Client: The target is phage tail assembly protein: MEQKEIILDTPIQRGETTISSLIVRSPKKAAHLRGLNTMDIVQMNVDTLIKLLPRITDLTEKEVGDMDPADLLKAGVVVVGFLMGSQQEAYLTA

The starting minibinder is: SRELQEELAQAMEMTLKSMGSKEAQELAEVLRLFIKGEDEKAMALLKKTQKKIEANKDGPNAQKLKNQSLILQQMIETQQAANQ

Predicted complex (target, then binder):
């Protein structure tokens, strides 16, 4: 299963646990994208990322909403790249 | 899933088009090269364009251009890994 670890510039505090890195999984199911607009995804709209990342990471929506903006964008780049990059064959066979 | 892939590619092209700069046009060409399967040409153009974006990092749309260029880089790298 394709995934990528990113290192957080601003670690996330979860009770006594400190989360310093985040595993972002490739979205493999339509349910991961449910209710999200494709233009907002490509543009890495913040509200859209806050809804999407909890579906493909171990973070809650509240934790994602409290992320440092730079870290949020790092995760967003990884997610959108997974969505578009692994699909080249579909483009070529159209 | 093909509908989603086509929608995402179309959305990215529209986003780049709306910026109206030479760098945005170059990123749209990177996307077209990627779609044609010309990964090495796509990456080469991307790297040249990224240098221009960094040189103009204080201009309008600079952050949006940087974000889109990083998405394109991840796309190409993901495909290259899948081809290995």
């Amino acid at each position: 299963m394709e995934q990528k670890e990113i290192i957080l510039d601003t670690p996330i505090q979860r009770g006594e646990t400190t989360i310093s890195s985040l595993i972002v999984r490739s979205p493999k199911k339509a349910a991961h994208l449910r209710g999200l607009n494709t233009m907002d995804i490509v543009q890495m709209n913040v509200d859209t990322l806050i809804k999407l990342l909890p579906r493909i990471t171990d973070l809650t929506e509240k934790e994602v909403g409290d992320m440092d903006p730079a870290d949020l964008l790092k995760a967003g780049v990884v997610v959108v790249g997974f969505l578009m990059g692994s699909q080249q064959e579909a483009y070529l066979t159209a | 899933s093909r509908e989603l892939q086509e929608e995402l590619a179309q959305a990215m092209e529209m986003t780049l088009k709306s910026m109206g700069s030479k760098e945005a046009q170059e990123l749209a060409e990177v996307l077209r090269l990627f779609i044609k399967g010309e990964d090495e040409k796509a990456m080469a153009l991307l790297k040249k364009t990224q240098k221009k974006i960094e040189a103009n990092k204080d201009g309008p749309n600079a952050q949006k251009l940087k974000n889109q260029s990083l998405i394109l880089q991840q796309m190409i790298e993901t495909q290259q890994a899948a081809n290995q």

Consultant: All structures and binding changes here are computed predictions, not measurements.

Client: Can you tell me whether Leu70→Glu in the binder damages the interface?

Consultant: Yes, binding likely suffers. Leu70, on helix 4, rests against target Val77. Glutamate keeps that contact but puts a charge beside a greasy side chain, probably a poorer match. Binder Glu7 also loses touch with target Thr38.

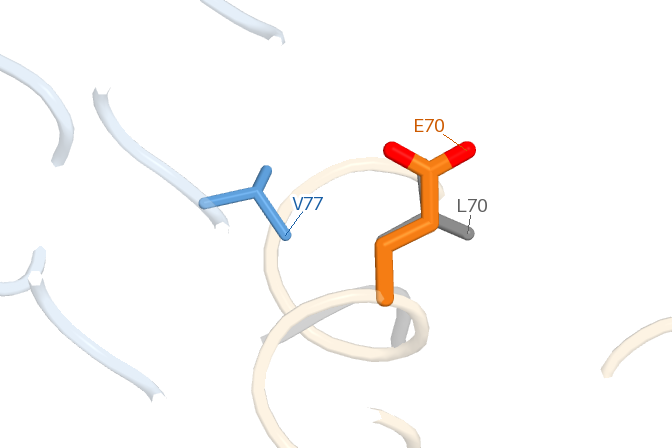
Leu70→Glu beside target Val77, with the old side chain gray, the new one orange and target residues blue. These views use one predicted model apiece and draw its polar contacts as dashes; the discussion ignores those that don't recur across predictions.

Client: Rate Leu8→Ser as positive, negative, or null for affinity.

Consultant: Strongly negative, most likely. Leu8, on helix 1, nestles among target Thr38, Val42, Leu83 and Met84. With serine, no reliable binding arrangement emerges, suggesting that a small polar residue cannot cover this largely hydrophobic patch.

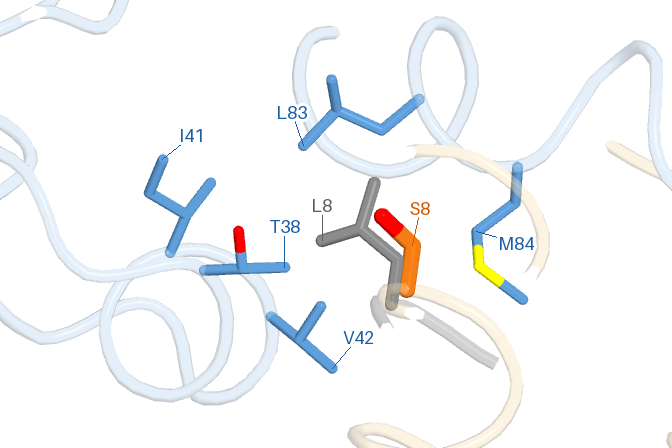
Leu8→Ser with target Thr38, Val42, Leu83 and Met84.

Client: Is the Met12→Leu design going to bind worse?

Consultant: Yes, far worse, by prediction. Met12 reaches from helix 1 to target Val42 and Met84, and leucine leaves the binder's placement uncertain. Both are hydrophobic, so leucine's shorter reach or different shape may be responsible.

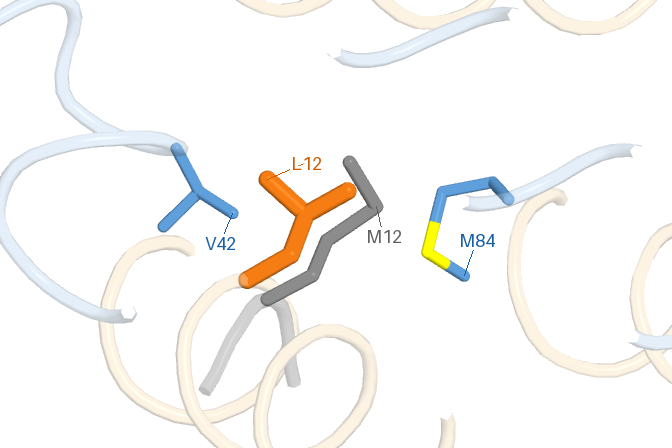
Met12→Leu with target Val42 and Met84.

Client: Does Gln68→Ser lose or gain affinity relative to the parent sequence?

Consultant: It loses predicted affinity. Gln68, on helix 4, hydrogen-bonds to the backbone of target Val42. Serine is probably too short to reach, though this complex is too uncertain to confirm that.

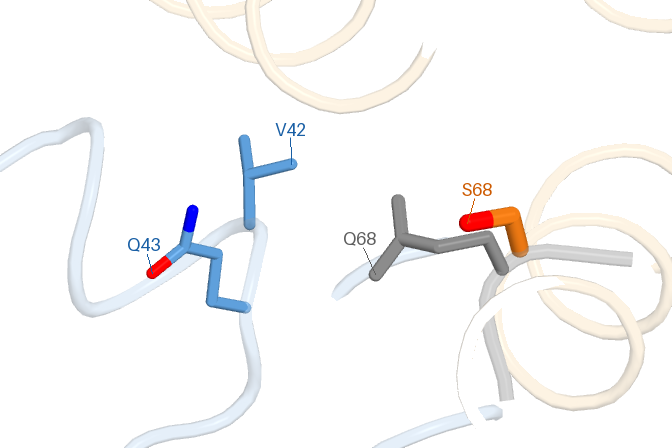
Gln68→Ser with target Val42 and Gln43.

Client: Would Thr15→Val/Lys36→Glu/Gln74→His/Gln79→Arg damage the interface?

Consultant: Yes, binding likely suffers. Binder Thr15, Gln74 and Gln79 hydrogen-bond to target Gln43, Lys4 and Gln88 respectively, while Lys36 only grazes target Leu92. Disturbing those bonds could be costly, but the design docks unconvincingly and no single mutation can be blamed.

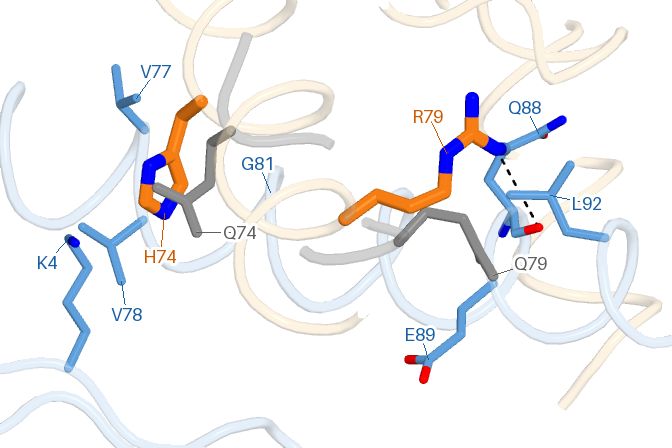
Gln74→His/Gln79→Arg with target residues including Lys4, Gly81 and Gln88.

Client: Is Ile71→Ser positive, negative, or null for affinity?

Consultant: Negative, most likely. Ile71, on helix 4, sits against target Met44, Val77 and Val80. Serine presumably leaves that nonpolar surface poorly covered, and the binder finds no dependable position.

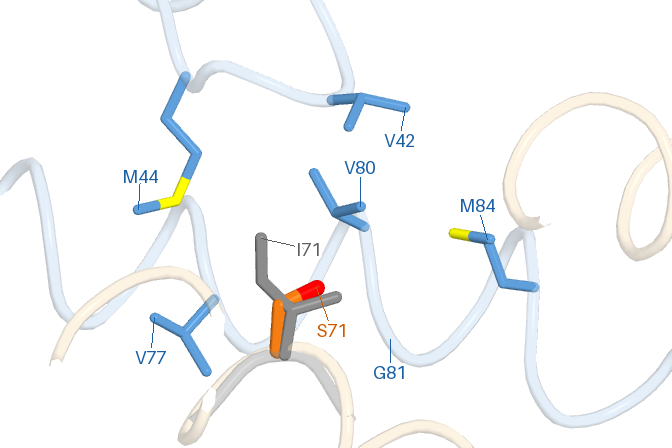
Ile71→Ser, overlaid on the parent's pose, with target Met44, Val77 and Val80.

Client: Is Lys36→Glu alone going to bind worse?

Consultant: No, it is predicted to bind better, and becomes the parent sequence. Either residue at this helix 2 position only brushes target Leu92, so the contacts don't explain the gain. The earlier combined loss therefore probably involves its companion mutations.

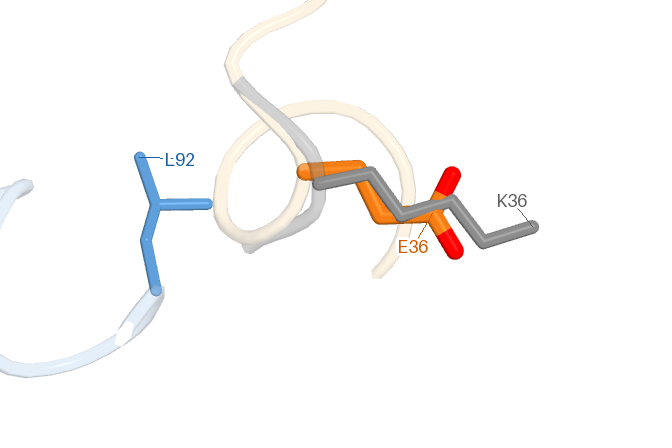
Lys36→Glu beside target Leu92.

Client: Does Asn67→Asp lose or gain affinity against this new parent sequence?

Consultant: It loses a great deal of predicted affinity. Asn67, on helix 4, leans on target Met44, whereas aspartate gives no trustworthy complex. Their shapes are nearly identical, which suggests a penalty for holding a charge against a nonpolar neighbor.

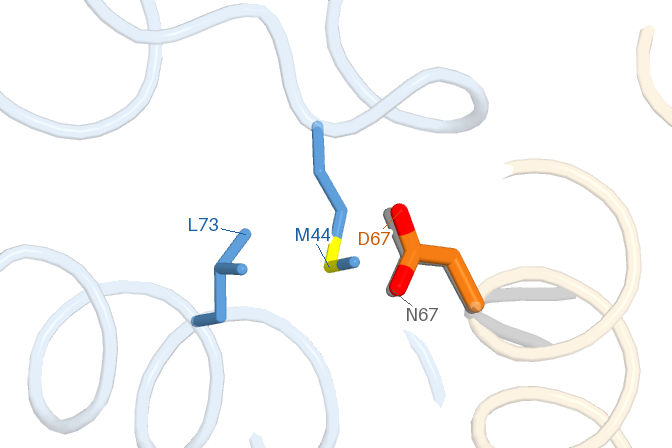
Asn67→Asp, overlaid on the parent's pose, with target Met44 and Leu73.

Client: Can you tell me whether Met12→Phe damages the interface?

Consultant: No, it likely benefits binding, and is carried forward. Phenylalanine keeps the contacts with target Val42 and Met84. Binder Leu31 now meets Met84, while binder Leu8 and Met75 let go of target Met84 and Gly81 respectively. The broad ring may fill space that leucine cannot.

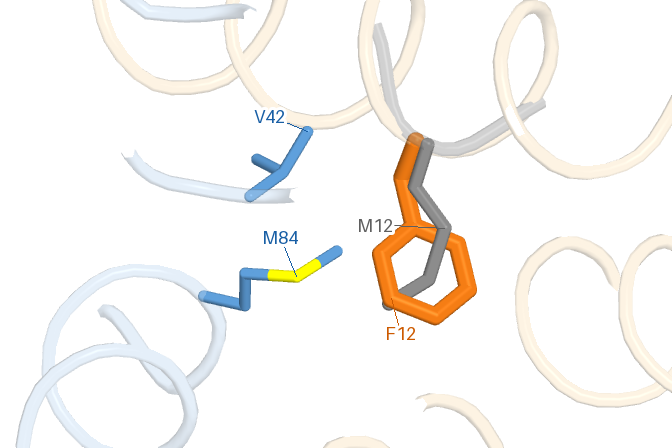
Met12→Phe with target Val42 and Met84.

Client: Rate Ser1→Ala/Arg2→Leu/Ile35→Leu/Glu36→Asp as positive, negative, or null.

Consultant: Strongly negative for affinity, most likely. Leu35 gains contacts with target Gln87 and Tyr91, and the other mutated positions touch little or nothing. However, binder Gln5 loses its hydrogen bond to the backbone of target Leu83, and binder Leu31 leaves target Met84. Those losses may outweigh the gains, though no mutation is isolated.

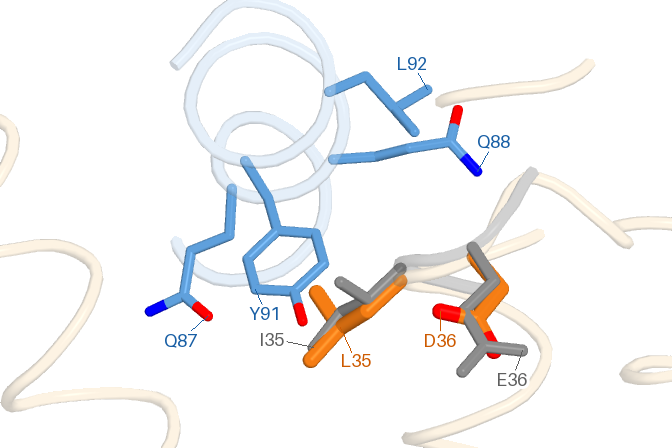
Ile35→Leu/Glu36→Asp with target Gln87, Gln88, Tyr91 and Leu92.

Client: Is the Lys52→Glu design going to bind worse?

Consultant: No, about equally, by prediction. Neither side chain at this helix 3 position steadily touches the target, which may be why reversing the charge matters little. The parent sequence stays.

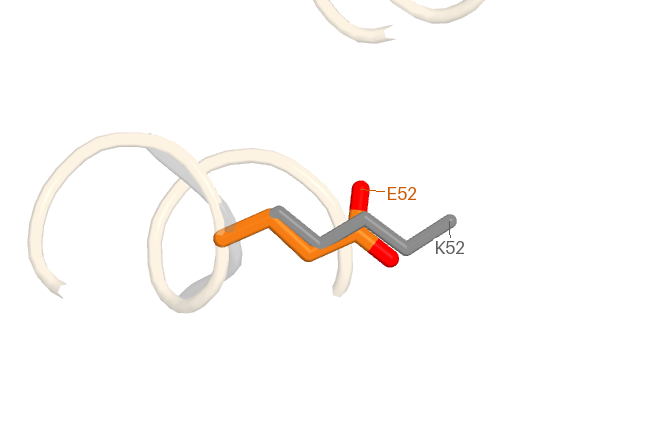
Lys52→Glu, with no target residue near enough to draw.

Client: Does Leu4→Met/Gln5→Lys/Ala11→Val/Gly37→Arg lose or gain affinity?

Consultant: It loses heavily in predicted affinity. On helix 1, Leu4 meets target Leu33, Gln5 bonds to target Leu83, and Ala11 fits against target Met39 and Val42. The binder's loop residue Gly37 skims target Leu92. Valine might crowd alanine's spot, or lysine disrupt the bond, but without a credible structure the cause stays open.

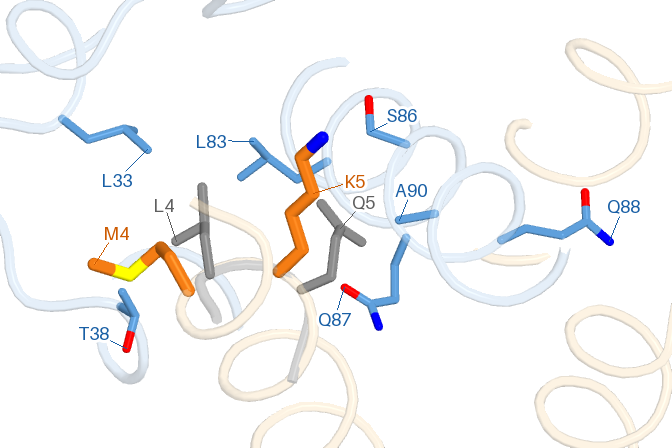
Leu4→Met/Gln5→Lys with target residues including Leu33, Leu83 and Ser86.

Client: Would Thr15→Leu/Gly37→Leu/Leu70→Met/Thr78→His damage the interface?

Consultant: Yes, binding likely suffers badly. Leucine cannot reproduce Thr15's hydrogen bond to target Gln43. Leu70 and Thr78 normally touch target Val77 and Phe82, and replacing Gly37 may strain its loop. The new arrangement is unresolved, so any of these could contribute.

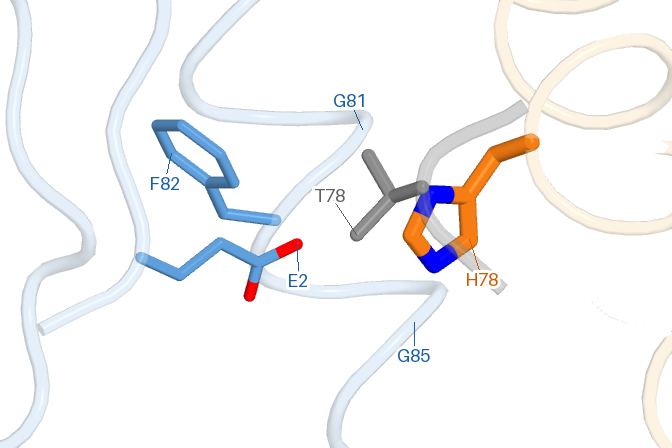
Thr78→His with target Glu2, Gly81, Phe82 and Gly85.

Client: Rate Gln68→Glu as positive, negative, or null for affinity.

Consultant: Negative, most likely. The hydrogen bond to target Val42's backbone disappears, leaving faint contact with Val42 and Gln43. Glutamate has glutamine's length but cannot donate to a backbone carbonyl. Taken with serine, this suggests the position needs both reach and a donor.

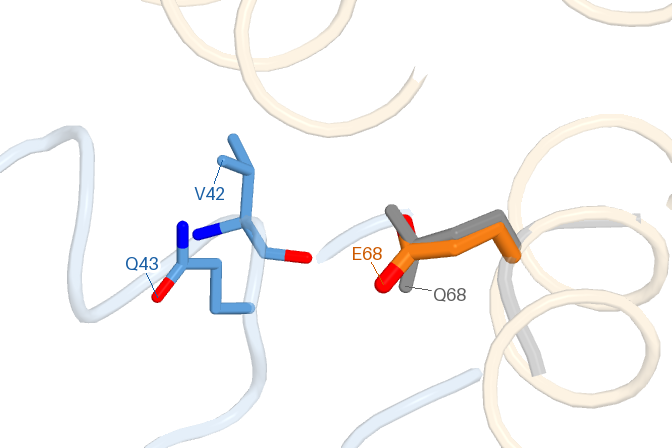
Gln68→Glu with target Val42 and Gln43.

Client: Is the Leu8→Tyr design going to bind worse?

Consultant: Yes, it is expected to bind far worse. Tyrosine keeps target Thr38 and Leu83 and adds Ile41 and Val42. Yet binder Gln5 loses its bond to Leu83, and binder Met14 and Gln74 part from target Met39 and Gly81. In this sequence, accommodating the ring may unsettle other contacts.

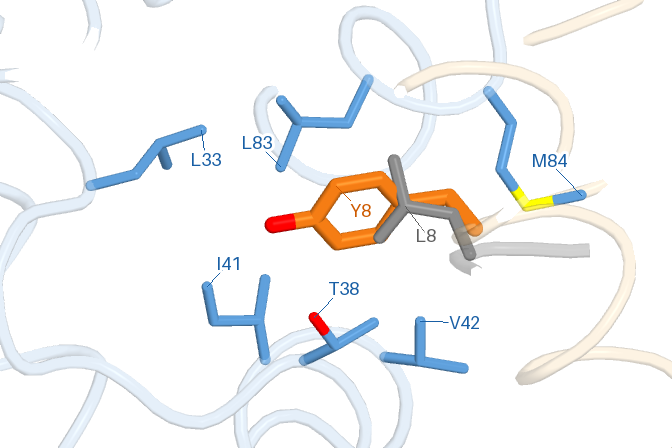
Leu8→Tyr with target Thr38, Ile41, Val42 and Leu83.

Client: Does Glu7→Asp lose or gain affinity relative to the parent sequence?

Consultant: It loses predicted affinity. Glu7, on helix 1, only grazes target Thr38, and the shorter aspartate actually touches it more, so the contacts don't account for the loss.

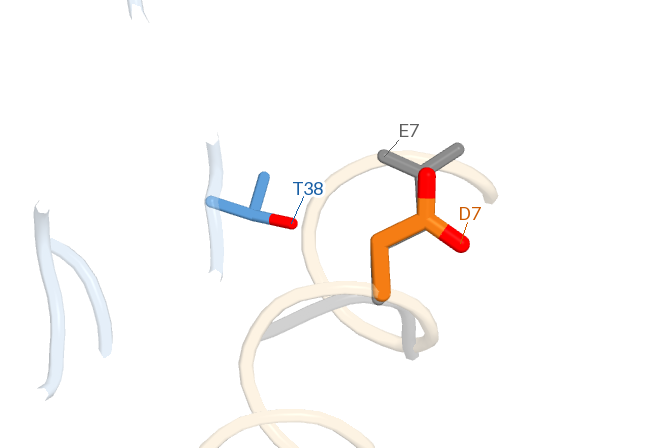
Glu7→Asp beside target Thr38.

Client: Can you tell me whether Leu8→Tyr/Phe34→Leu/Lys52→Glu/Gln74→Glu damages the interface?

Consultant: No, it likely benefits binding, and all four mutations are kept. Tyr8 spans target Thr38, Ile41, Val42, Leu83 and Met84. Glu74 replaces a hydrogen bond to target Lys4 with a salt bridge, and shifts from target Val78 and Gly81 to Val77. Position 34's light contact moves from target Met84 and Gly85 to Gln87 and Gln88, while Glu52 has no steady partner.

Binder Gln5 trades its Leu83 bond for contact with Met84, and binder Leu4 and Ala11 lose target Leu33 and Met39. Since Leu8→Tyr alone hurts and Lys52→Glu alone is neutral, the salt bridge or the smaller residue 34 may make the difference, but neither is isolated.

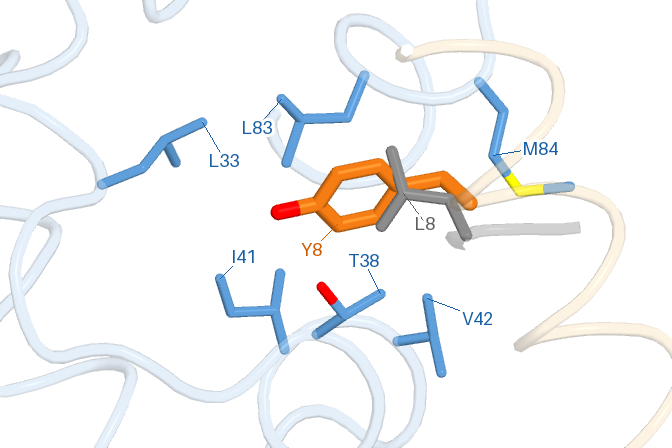
Leu8→Tyr in the combined design, with target Thr38, Ile41, Val42, Leu83 and Met84.

Client: Which design is best overall?

Consultant: The one carrying Leu8→Tyr/Met12→Phe/Phe34→Leu/Lys36→Glu/Lys52→Glu/Gln74→Glu, which has a confidently modelled interface and is predicted to bind far better than the start: SRELQEEYAQAFEMTLKSMGSKEAQELAEVLRLLIEGEDEKAMALLKKTQKEIEANKDGPNAQKLKNQSLILQEMIETQQAANQ

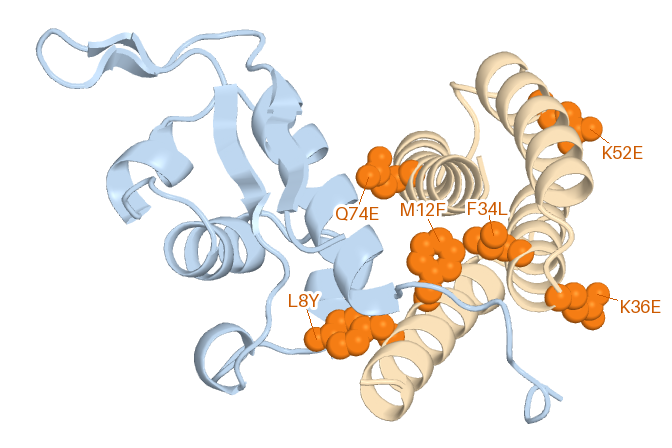
The final complex, with the target pale blue, the binder pale orange and mutated side chains as orange spheres.

Client: What does this target want from a binder?

Consultant: The predictions favor hydrophobic coverage from binder helices 1 and 4. Phe12 suits target Met84, and Ile71 suits target Met44, Val77 and Val80. Position 8 needs bulk: leucine, or tyrosine when its companion mutations are present.

Around that core, they favor Gln68 bonding to target Val42's backbone and neutral Asn67 beside target Met44. Glutamate is preferred at binder positions 7 and 36, for unclear reasons. The best design also pairs Thr15, Glu74 and Gln79 with target Gln43, Lys4 and Gln88, though their individual worth is unknown.

The predictions disfavor serine at 8, 68 or 71, leucine at 12, and negative charge at 67, 68 or 70. They also caution against judging a mutation by its own added contacts, which can come with losses elsewhere in the interface.